Target, a bacterial non-heme iron oxygenase ferredoxin subunit: MARFVKVADVGEVPPGTVKLVFVEGFPVALYNVEGQVYATDDTCTHDEASMSEGKLTGPVIKCYLHGAEYDVRTGKVLRMPAVAPLNTHAVKVEGKEIWVSLDGQGQGGGSL

Starting binder, a nanobody (VHH): EVQLVESGGGLVQAGGSLRLSCVASGITVSGRNMAWYRQPPGNERDWVATIVGKVGYYADSVKGRFTVSRDNAKNTLYLQMNSLEPEDTATYYCWDFNTKIWGQGTLVTVSS

Predicted structure:
């Protein structure tokens, strides 16, 4: 079974907002897109800025530093200067609680 | 090649202070999400602190005593450890969330 960690209550992430959370010290951005919650790494793949400090418009997160844009549902790059996608993470909502799993995330040797 | 080299560990009496350094090469520490972890003898590696932008985040066990910071001119991440307790005894590791590499660690021993 995937290991899920509680990171927030649903009320902490209103629609159209992004929130920084930590999964065992690992920074993750949560996005509420019209009642659906998605998760990606918090680090912009272009300039390493915090994605949770960016602007969310629909499913598109815009990095505040150089304006890279990503689809938060898939991590796909939508606008240069980014070329690498954001890693996405599994999200589970149980009642009013948001849970995130990092299973499969970052397996290239450096995982905690 | 990316390298992280920790230093500043040693033996200190309870109540004392140490500042750990993590010198990076092959990456720039400015703006990166980076962290300190520690591994107590015979135990798993635990999260200590993460820096996101200019803001530090801390495990409950170290809040108010430890401060994470960086010096961009020296390309160095720091962990200032005050009011040290025997429970802080561990090998301390620097971590970069983007490249997912560890340093070799620096041992901190806190005697009672």
């Amino acid at each position: 079974m995937a290991r899920f960690v509680k990171v927030a209550d649903v009320g902490e992430v209103p629609p159209g907002t992004v929130k920084l959370v930590f999964v065992e010290g690992f920074p993750v951005a949560l996005y509420n897109v019209e009642g659906q919650v998605y998760a990606t790494d918090d680090t912009c793949t272009h300039d390493e800025a915090s994605m949770s400090e960016g602007k969310l418009t629909g499913p598109v997160i815009k990095c505040y530093l150089h304006g890279a844009e990503y689809d938060v549902r898939t991590g796909k790059v939508l606008r240069m200067p980014a070329v690498a996608p954001l890693n996405t993470h599994a999200v589970k909502v149980e009642g009013k609680e948001i849970w995130v799993s990092l299973d499969g995330q970052g397996q290239g040797g450096g995982s905690l | 090649e990316v390298q992280l080299v920790e230093s500043g560990g040693g033996l200190v009496q309870a109540g004392g202070s140490l500042r750990l350094s993590c010198v990076a090469s092959g990456i720039t520490v400015s703006g990166r999400n980076m962290a300190w972890y520690r591994q107590p003898p015979g135990n798993e590696r635990d999260w200590v602190a993460t820096i996101v932008g200019k803001v530090g985040y801390y495990a409950d066990s170290v809040k108010g005593r430890f401060t994470v910071s960086r010096d961009n001119a020296k390309n160095t991440l720091y962990l200032q450890m005050n009011s040290l307790e025997p429970e802080d005894t561990a090998t301390y590791y620097c971590w970069d969330f983007n490249t997912k590499i560890w340093g070799q660690g620096t041992l901190v021993t806190v005697s009672s």

The site on the target combines hydrophobic strand residues (Leu20, Phe22, Phe26, Pro27) with loops carrying Glu24, Gly25, Leu65 and a polar, acidic stretch (Asp42, Thr43, Thr45, Asp47, Glu48, Ala49, Ser50). Nanobody numbering is sequential, not Kabat or IMGT.

All structures and binding effects here are computed, not measured. Each variant is built on and compared with the incumbent, the best design so far.

## Variant 1: T50R

T50R puts a long, positive side chain in CDR2. The starting design has no reliable pose, so Thr50 has no assignable contacts. The variant is predicted to be a weaker binder than the incumbent and is dropped. Its pose is also uncertain.

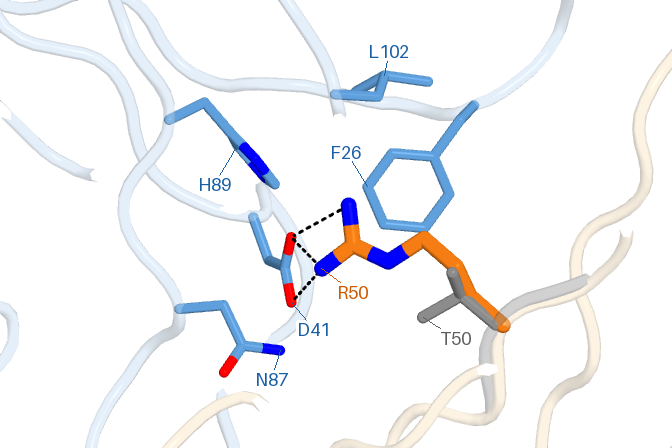
T50R near target Phe26 and Asp41, with the old binder laid onto the new pose (old side chain gray, new orange, target residues blue). Throughout, dashed lines are the polar contacts of just the one model drawn; the discussion ignores those that don't recur across predictions.

## Variant 2: T50E

T50E tries the opposite charge at the same position. The predicted effect is unfavorable, and Thr50 stays. Neither charge yields a settled pose, so contacts offer no explanation.

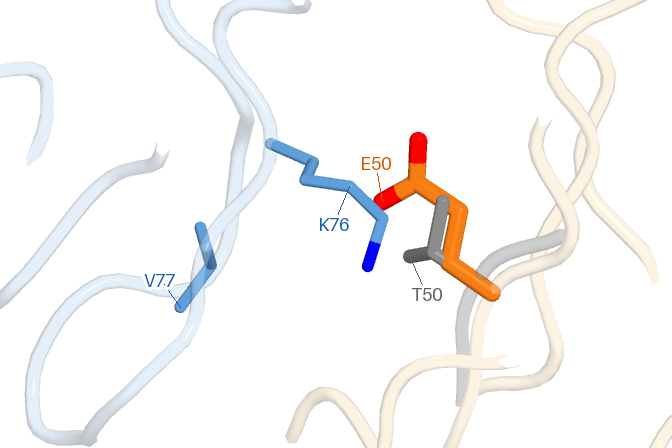
T50E near target Lys76 and Val77, with the old binder laid onto the new pose.

## Variant 3: R32T+T50G

R32T+T50G removes a CDR1 charge and the side chain at 50, neither with known contacts. In the model, this looks like a worse binder than the incumbent and is discarded. Its placement remains unclear.

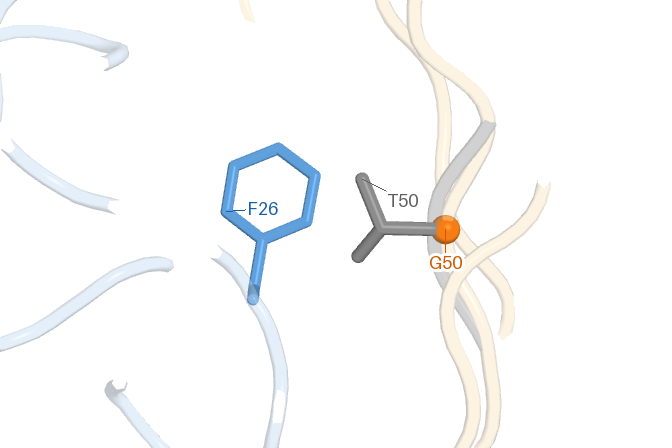
T50G near target Phe26, with the old binder laid onto the new pose.

## Variant 4: T50M+V52F

T50M+V52F adds hydrophobic bulk at two CDR2 positions whose partners are undefined. The model says the pair weakens the interface, so neither is kept. There is again no dependable pose to interpret.

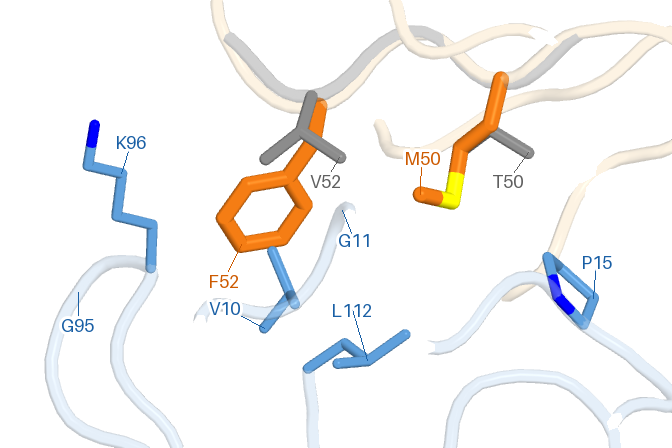
T50M+V52F near target Val10, Pro15 and Lys96, with the old binder laid onto the new pose.

## Variant 5: T50F+K100R

T50F+K100R combines an aromatic ring in CDR2 with a conservative swap in CDR3, where contacts are equally unknown. This form is predicted to grip the target less tightly. Its pose is unresolved, and the starting design remains the incumbent.

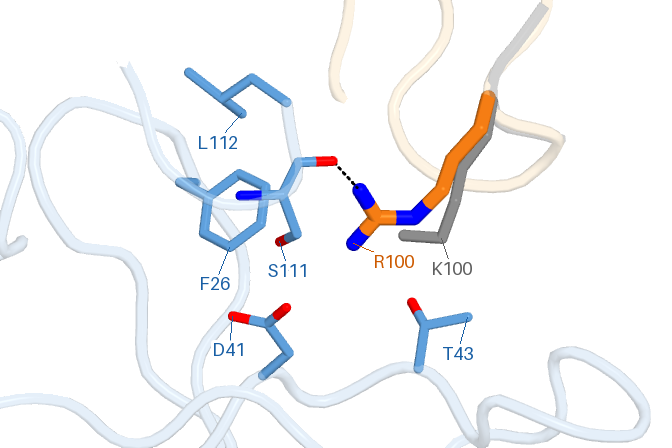
K100R near target Phe26, Asp41 and Thr43, with the old binder laid onto the new pose.

## Variant 6: R32K+N33H

R32K+N33H changes adjacent CDR1 residues, neither yet placed against the target. The pair greatly improves predicted binding and becomes the incumbent.

A defined pose emerges. Binder Lys32 lies against target Glu48 and forms a salt bridge with it. Binder His33 rests on Pro27 and Ser50 and hydrogen-bonds to Asp42 and the Glu48 backbone. A cation beside a ring that can both pack and hydrogen-bond plausibly suits this acidic loop, though the credit is shared.

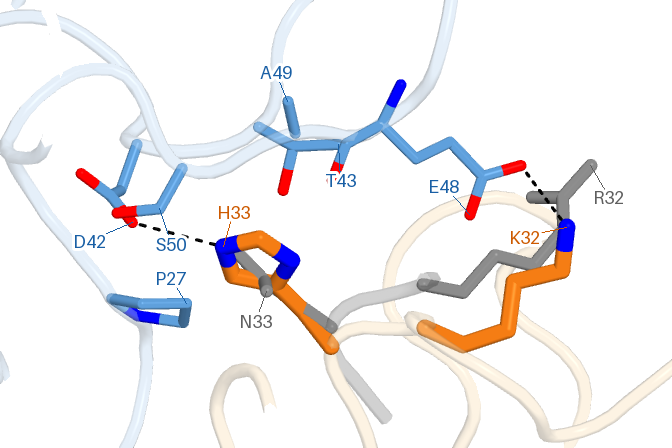
R32K+N33H with target Pro27, Asp42, Glu48 and Ser50.

## Variant 7: F97M

F97M replaces a CDR3 ring that covers target Gly25, Phe26 and Pro27. The variant is a weaker binder in the prediction, and Phe97 stays. The nanobody adopts a different pose, with Met97 against Phe26 and Leu102. A flexible chain may define the fit less well than the ring.

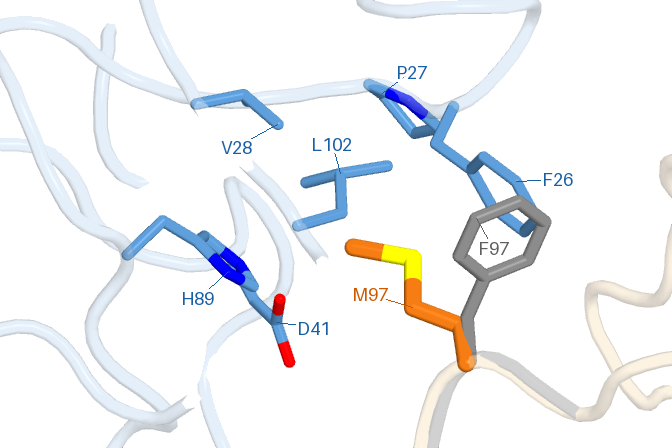
F97M near target Phe26, Pro27 and Leu102, with the old binder laid onto the new pose.

## Variant 8: T50L+N98R

T50L+N98R alters Thr50, which contacts target Phe22 and hydrogen-bonds to the Gly25 backbone, and CDR3 Asn98, which touches and hydrogen-bonds to Glu48. The computed effect is strongly unfavorable, and both are dropped. The pose becomes unreliable again. Leucine lacks threonine's hydroxyl, which may matter, but Arg98 could also be responsible.

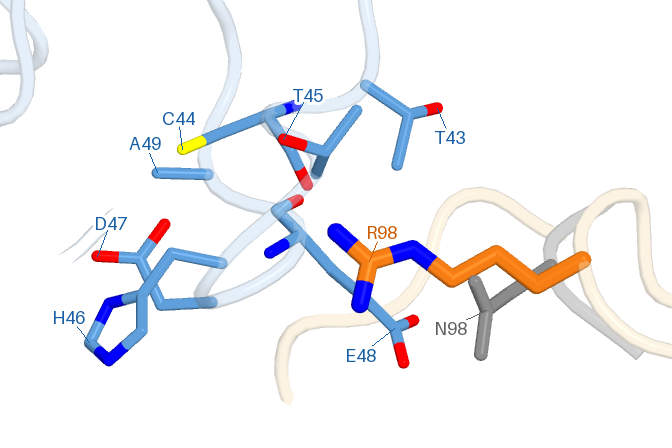
N98R near target Thr45, Asp47 and Glu48, with the variant laid onto the earlier design's pose.

## Variant 9: N98K

N98K by itself replaces the amide that hydrogen-bonds to target Glu48. It looks like a better binder in the model and becomes the incumbent. Lys98 lies along Glu48 without that bond, and binder Tyr37 and Trp102 lose touch with target Leu112. Positive charge near the acidic loop may help, although no new salt bridge appears.

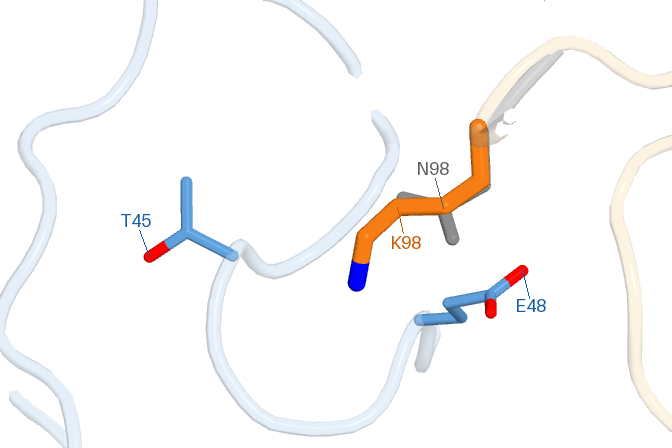
N98K with target Thr45 and Glu48.

## Variant 10: F97L

F97L puts a branched aliphatic chain in place of the ring on target Gly25, Phe26 and Pro27. The model says it weakens the interface sharply, and it is rejected. Leu97 keeps Phe26 and Pro27 but not Gly25. Binder Val52 leaves Phe22, while His33 gains Thr43. Looser hydrophobic packing may contribute, but these small changes hardly explain so large a drop.

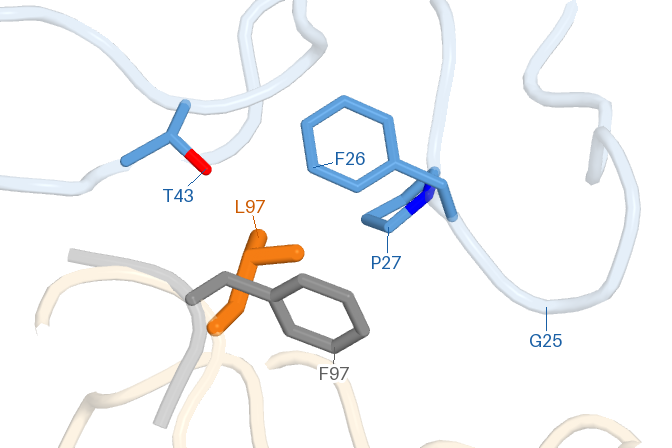
F97L with target Gly25, Phe26, Pro27 and Thr43.

## Variant 11: G31L+K32D

G31L+K32D enlarges CDR1 Gly31, which only grazes target Glu48, and reverses the charge of that residue's salt-bridge partner, Lys32. This form is expected to grip less tightly and is not kept.

The pose shifts, and neither new residue holds a contact. Binder His33 moves from Pro27 to Phe26 and loses its hydrogen bonds, while Val52 picks up Pro27 and Thr43. Charge reversal beside the acidic loop is a plausible cause.

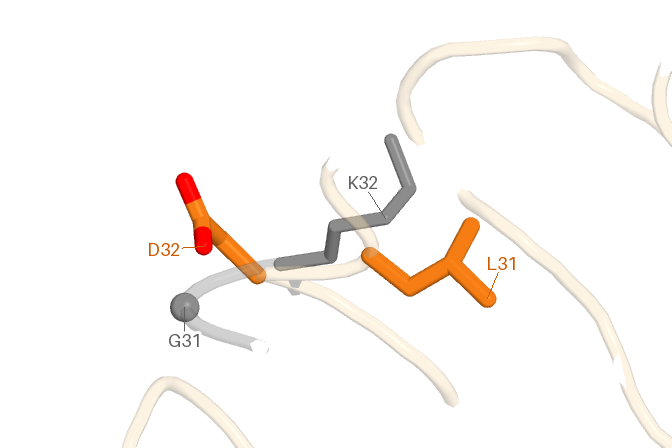
G31L+K32D, with the old binder laid onto the new pose and no target residue near enough to draw.

## Variant 12: K32Q+K98N

K32Q+K98N swaps both lysines that touch target Glu48 for neutral amides. Predicted binding is badly impaired, so the lysines stay. The pose shifts, neither amide stays on the target, and binder His33 loses its bond to the Glu48 backbone. This suggests that holding the loop takes some positive charge.

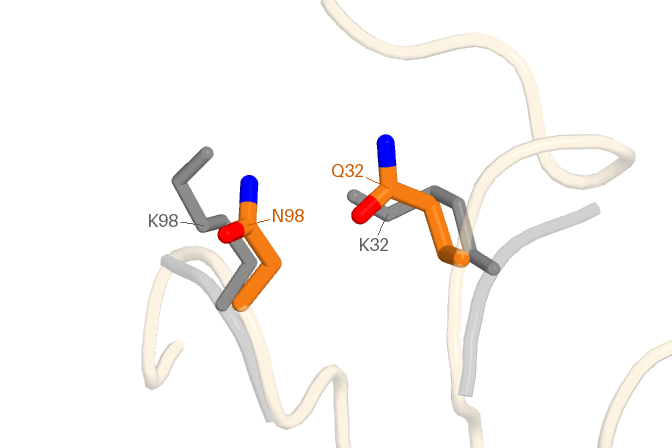
K32Q+K98N, with the old binder laid onto the new pose and no target residue within drawing range.

## Variant 13: K32D+G53P

K32D+G53P changes the lysine paired with target Glu48 and a CDR2 glycine that has no lasting contact. The variant is predicted to bind more weakly than the incumbent and is dropped.

Asp32 sits close to Glu48, like charge against like, and Pro53 just brushes it. Binder Lys98 loses Glu48 and Phe97 loses Gly25, though His33 gains Thr43. Repulsion is a likely factor, but proline's part is not isolated.

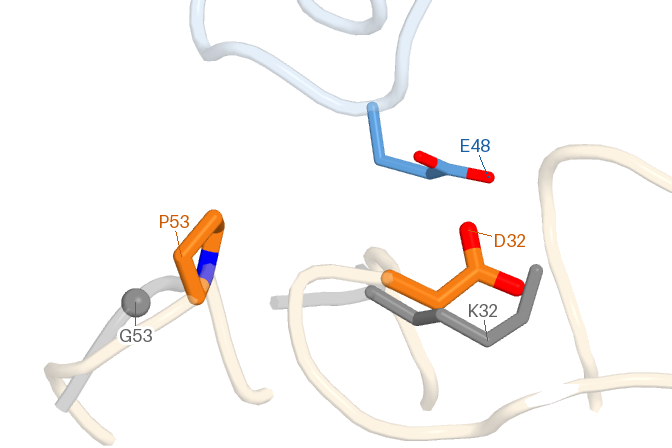
K32D+G53P with target Glu48.

## Variant 14: V55T+K98A

V55T+K98A changes CDR2 Val55, which makes no stable contact, and trims the lysine lying on target Glu48. There is essentially no predicted effect, and the incumbent stands. Thr55 remains free, and Ala98 still touches Glu48. Charge at 98 therefore seems dispensable while Lys32 is present, so the earlier gain from N98K may partly reflect removing asparagine.

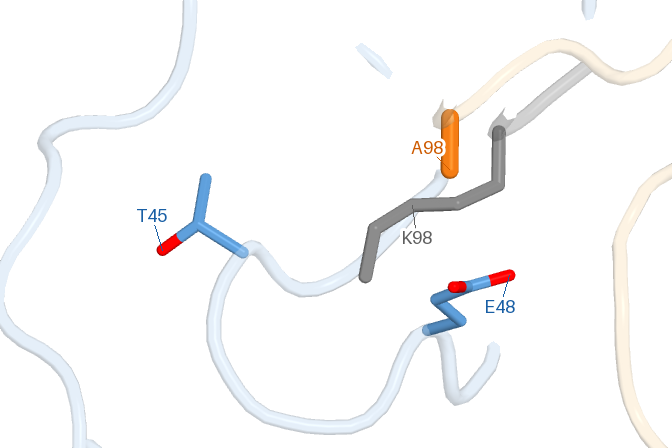
K98A with target Thr45 and Glu48.

## Variant 15: F97Y

F97Y adds a hydroxyl to the ring covering target Gly25, Phe26 and Pro27. The modelled variant looks like a worse binder and is set aside.

Tyr97 keeps that packing and hydrogen-bonds to the Gly25 backbone, but binder Thr50 loses its own bond there. Binder Trp47 also leaves Glu24, and Val52 leaves Phe22. The hydroxyl seems to win its bond at the neighbors' expense.

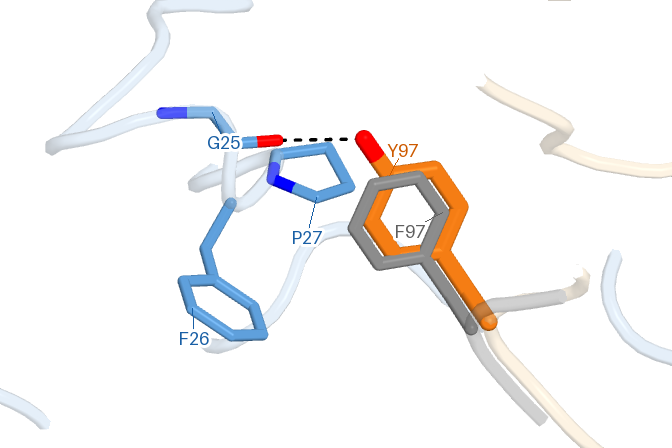
F97Y with target Gly25, Phe26 and Pro27.

## Variant 16: G31R+F97V

G31R+F97V replaces the glycine skimming target Glu48 and the ring on Gly25, Phe26 and Pro27. The model says the pair greatly strengthens the interface, and it becomes the incumbent.

Arg31 lightly touches Asp47, Glu48 and Leu65, Val97 sits on Phe26 and Pro27, and binder His33 gains Thr43. Arginine may complement the acidic loop, and compact valine may allow closer seating. Neither is tested alone, and Leu97 fared badly with the same partners as valine, so the contacts leave the gain largely unexplained.

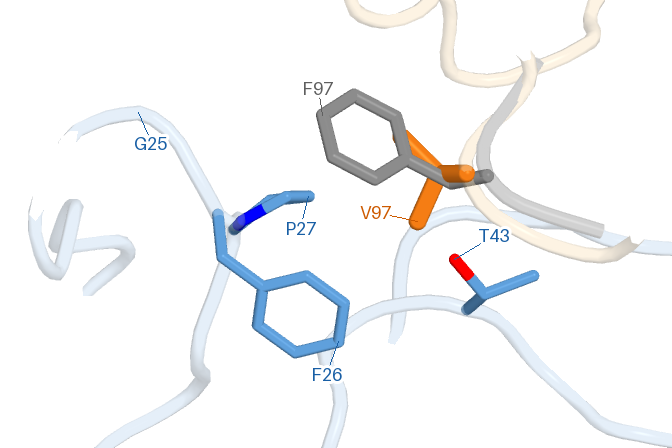
F97V with target Gly25, Phe26, Pro27 and Thr43.

## Variant 17: H33A+Y57R

H33A+Y57R removes two rings. His33 touches target Pro27, Asp42, Thr43 and Ser50 and hydrogen-bonds to Asp42 and the Glu48 backbone, while CDR2 Tyr57 covers Leu20 and Phe22. This form is predicted to grip far less tightly and is discarded.

The nanobody docks differently, with Ala33 on Phe26 and Arg57 on Phe22 and Gly25. Both the polar network and the hydrophobic cover are disturbed, and either could account for the loss.

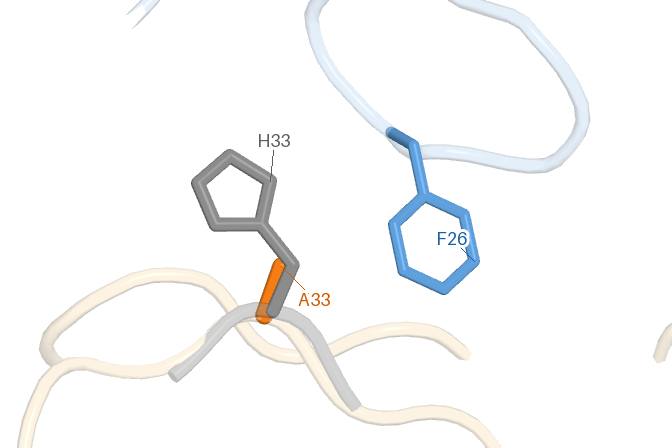
H33A near target Phe26, with the old binder laid onto the new pose.

## Variant 18: V52L+Y57T

V52L+Y57T enlarges one and shrinks the other of the CDR2 residues covering target Leu20 and Phe22. The pair impairs predicted binding and is not carried forward.

Leu52 additionally reaches Pro27, while Thr57 retains only Phe22. Binder His33 loses Pro27 and its Asp42 bond. It adds hydrogen bonds to Thr43 and, through its own backbone, Glu48, and Arg31 forms a salt bridge with Asp47. These gains apparently cannot offset the lost ring and disturbed histidine.

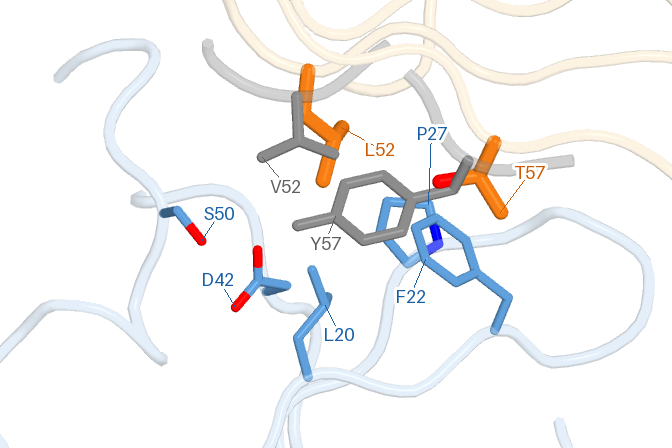
V52L+Y57T with target Leu20, Phe22, Pro27 and Asp42.

## Variant 19: H33S+K100F

H33S+K100F replaces the histidine bonded to target Asp42 and Glu48, along with a lysine at the edge of Phe26. The variant is a weaker predicted binder, and the incumbent stays. Ser33 only skims Pro27 and Thr43, and Phe100 finds no lasting partner. Serine is probably too short to stand in for histidine, though the two mutations are not separated.

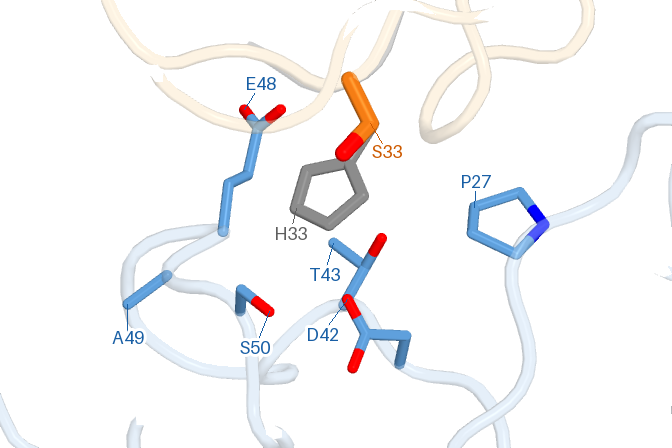
H33S with target Pro27, Asp42, Thr43 and Glu48.

## Final design and what the target favors

The best design is variant 16, carrying G31R+R32K+N33H+F97V+N98K: EVQLVESGGGLVQAGGSLRLSCVASGITVSRKHMAWYRQPPGNERDWVATIVGKVGYYADSVKGRFTVSRDNAKNTLYLQMNSLEPEDTATYYCWDVKTKIWGQGTLVTVSS

It has a confidently modelled interface and is predicted to bind far better than the start.

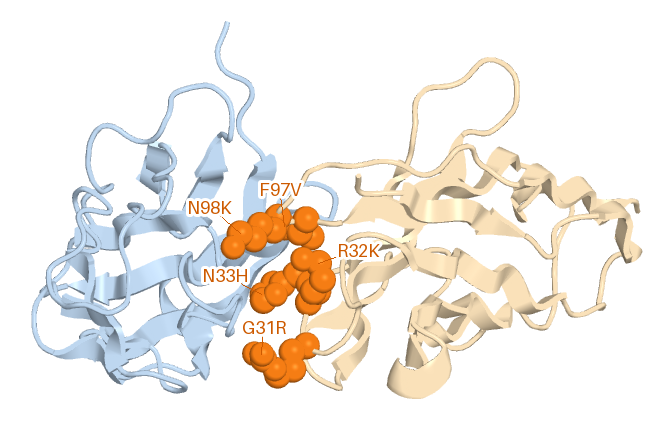
The final complex, with the target pale blue, the binder pale orange and side chains that differ from the start as orange spheres.

At the target's acidic loop, the predictions favor Lys32 on the binder to pair with Glu48, and His33 to pack on Pro27 while hydrogen-bonding to Asp42 and the Glu48 backbone. Binder Lys98 touches Glu48 and bonds to the Thr45 backbone, although alanine appears tolerated there. Binder Asp96 remains near Glu48, an untested like-charge pairing.

On the hydrophobic strands, they favor nonpolar and aromatic cover: binder Val52 and Tyr57 on Leu20 and Phe22, framework Trp47 on Phe22, and Trp95 and Val97 on Phe26. Valine at 97 is supported only together with Arg31. Between the strands, binder Tyr37 and Thr50 hydrogen-bond to the backbones of Glu24 and Gly25, respectively.

The predictions argue against replacing Thr50, and against methionine, leucine or tyrosine at 97. On evidence from paired mutations, they also disfavor an acid at 32, neutralizing both Lys32 and Lys98, small residues at 33 and losing the ring at 57.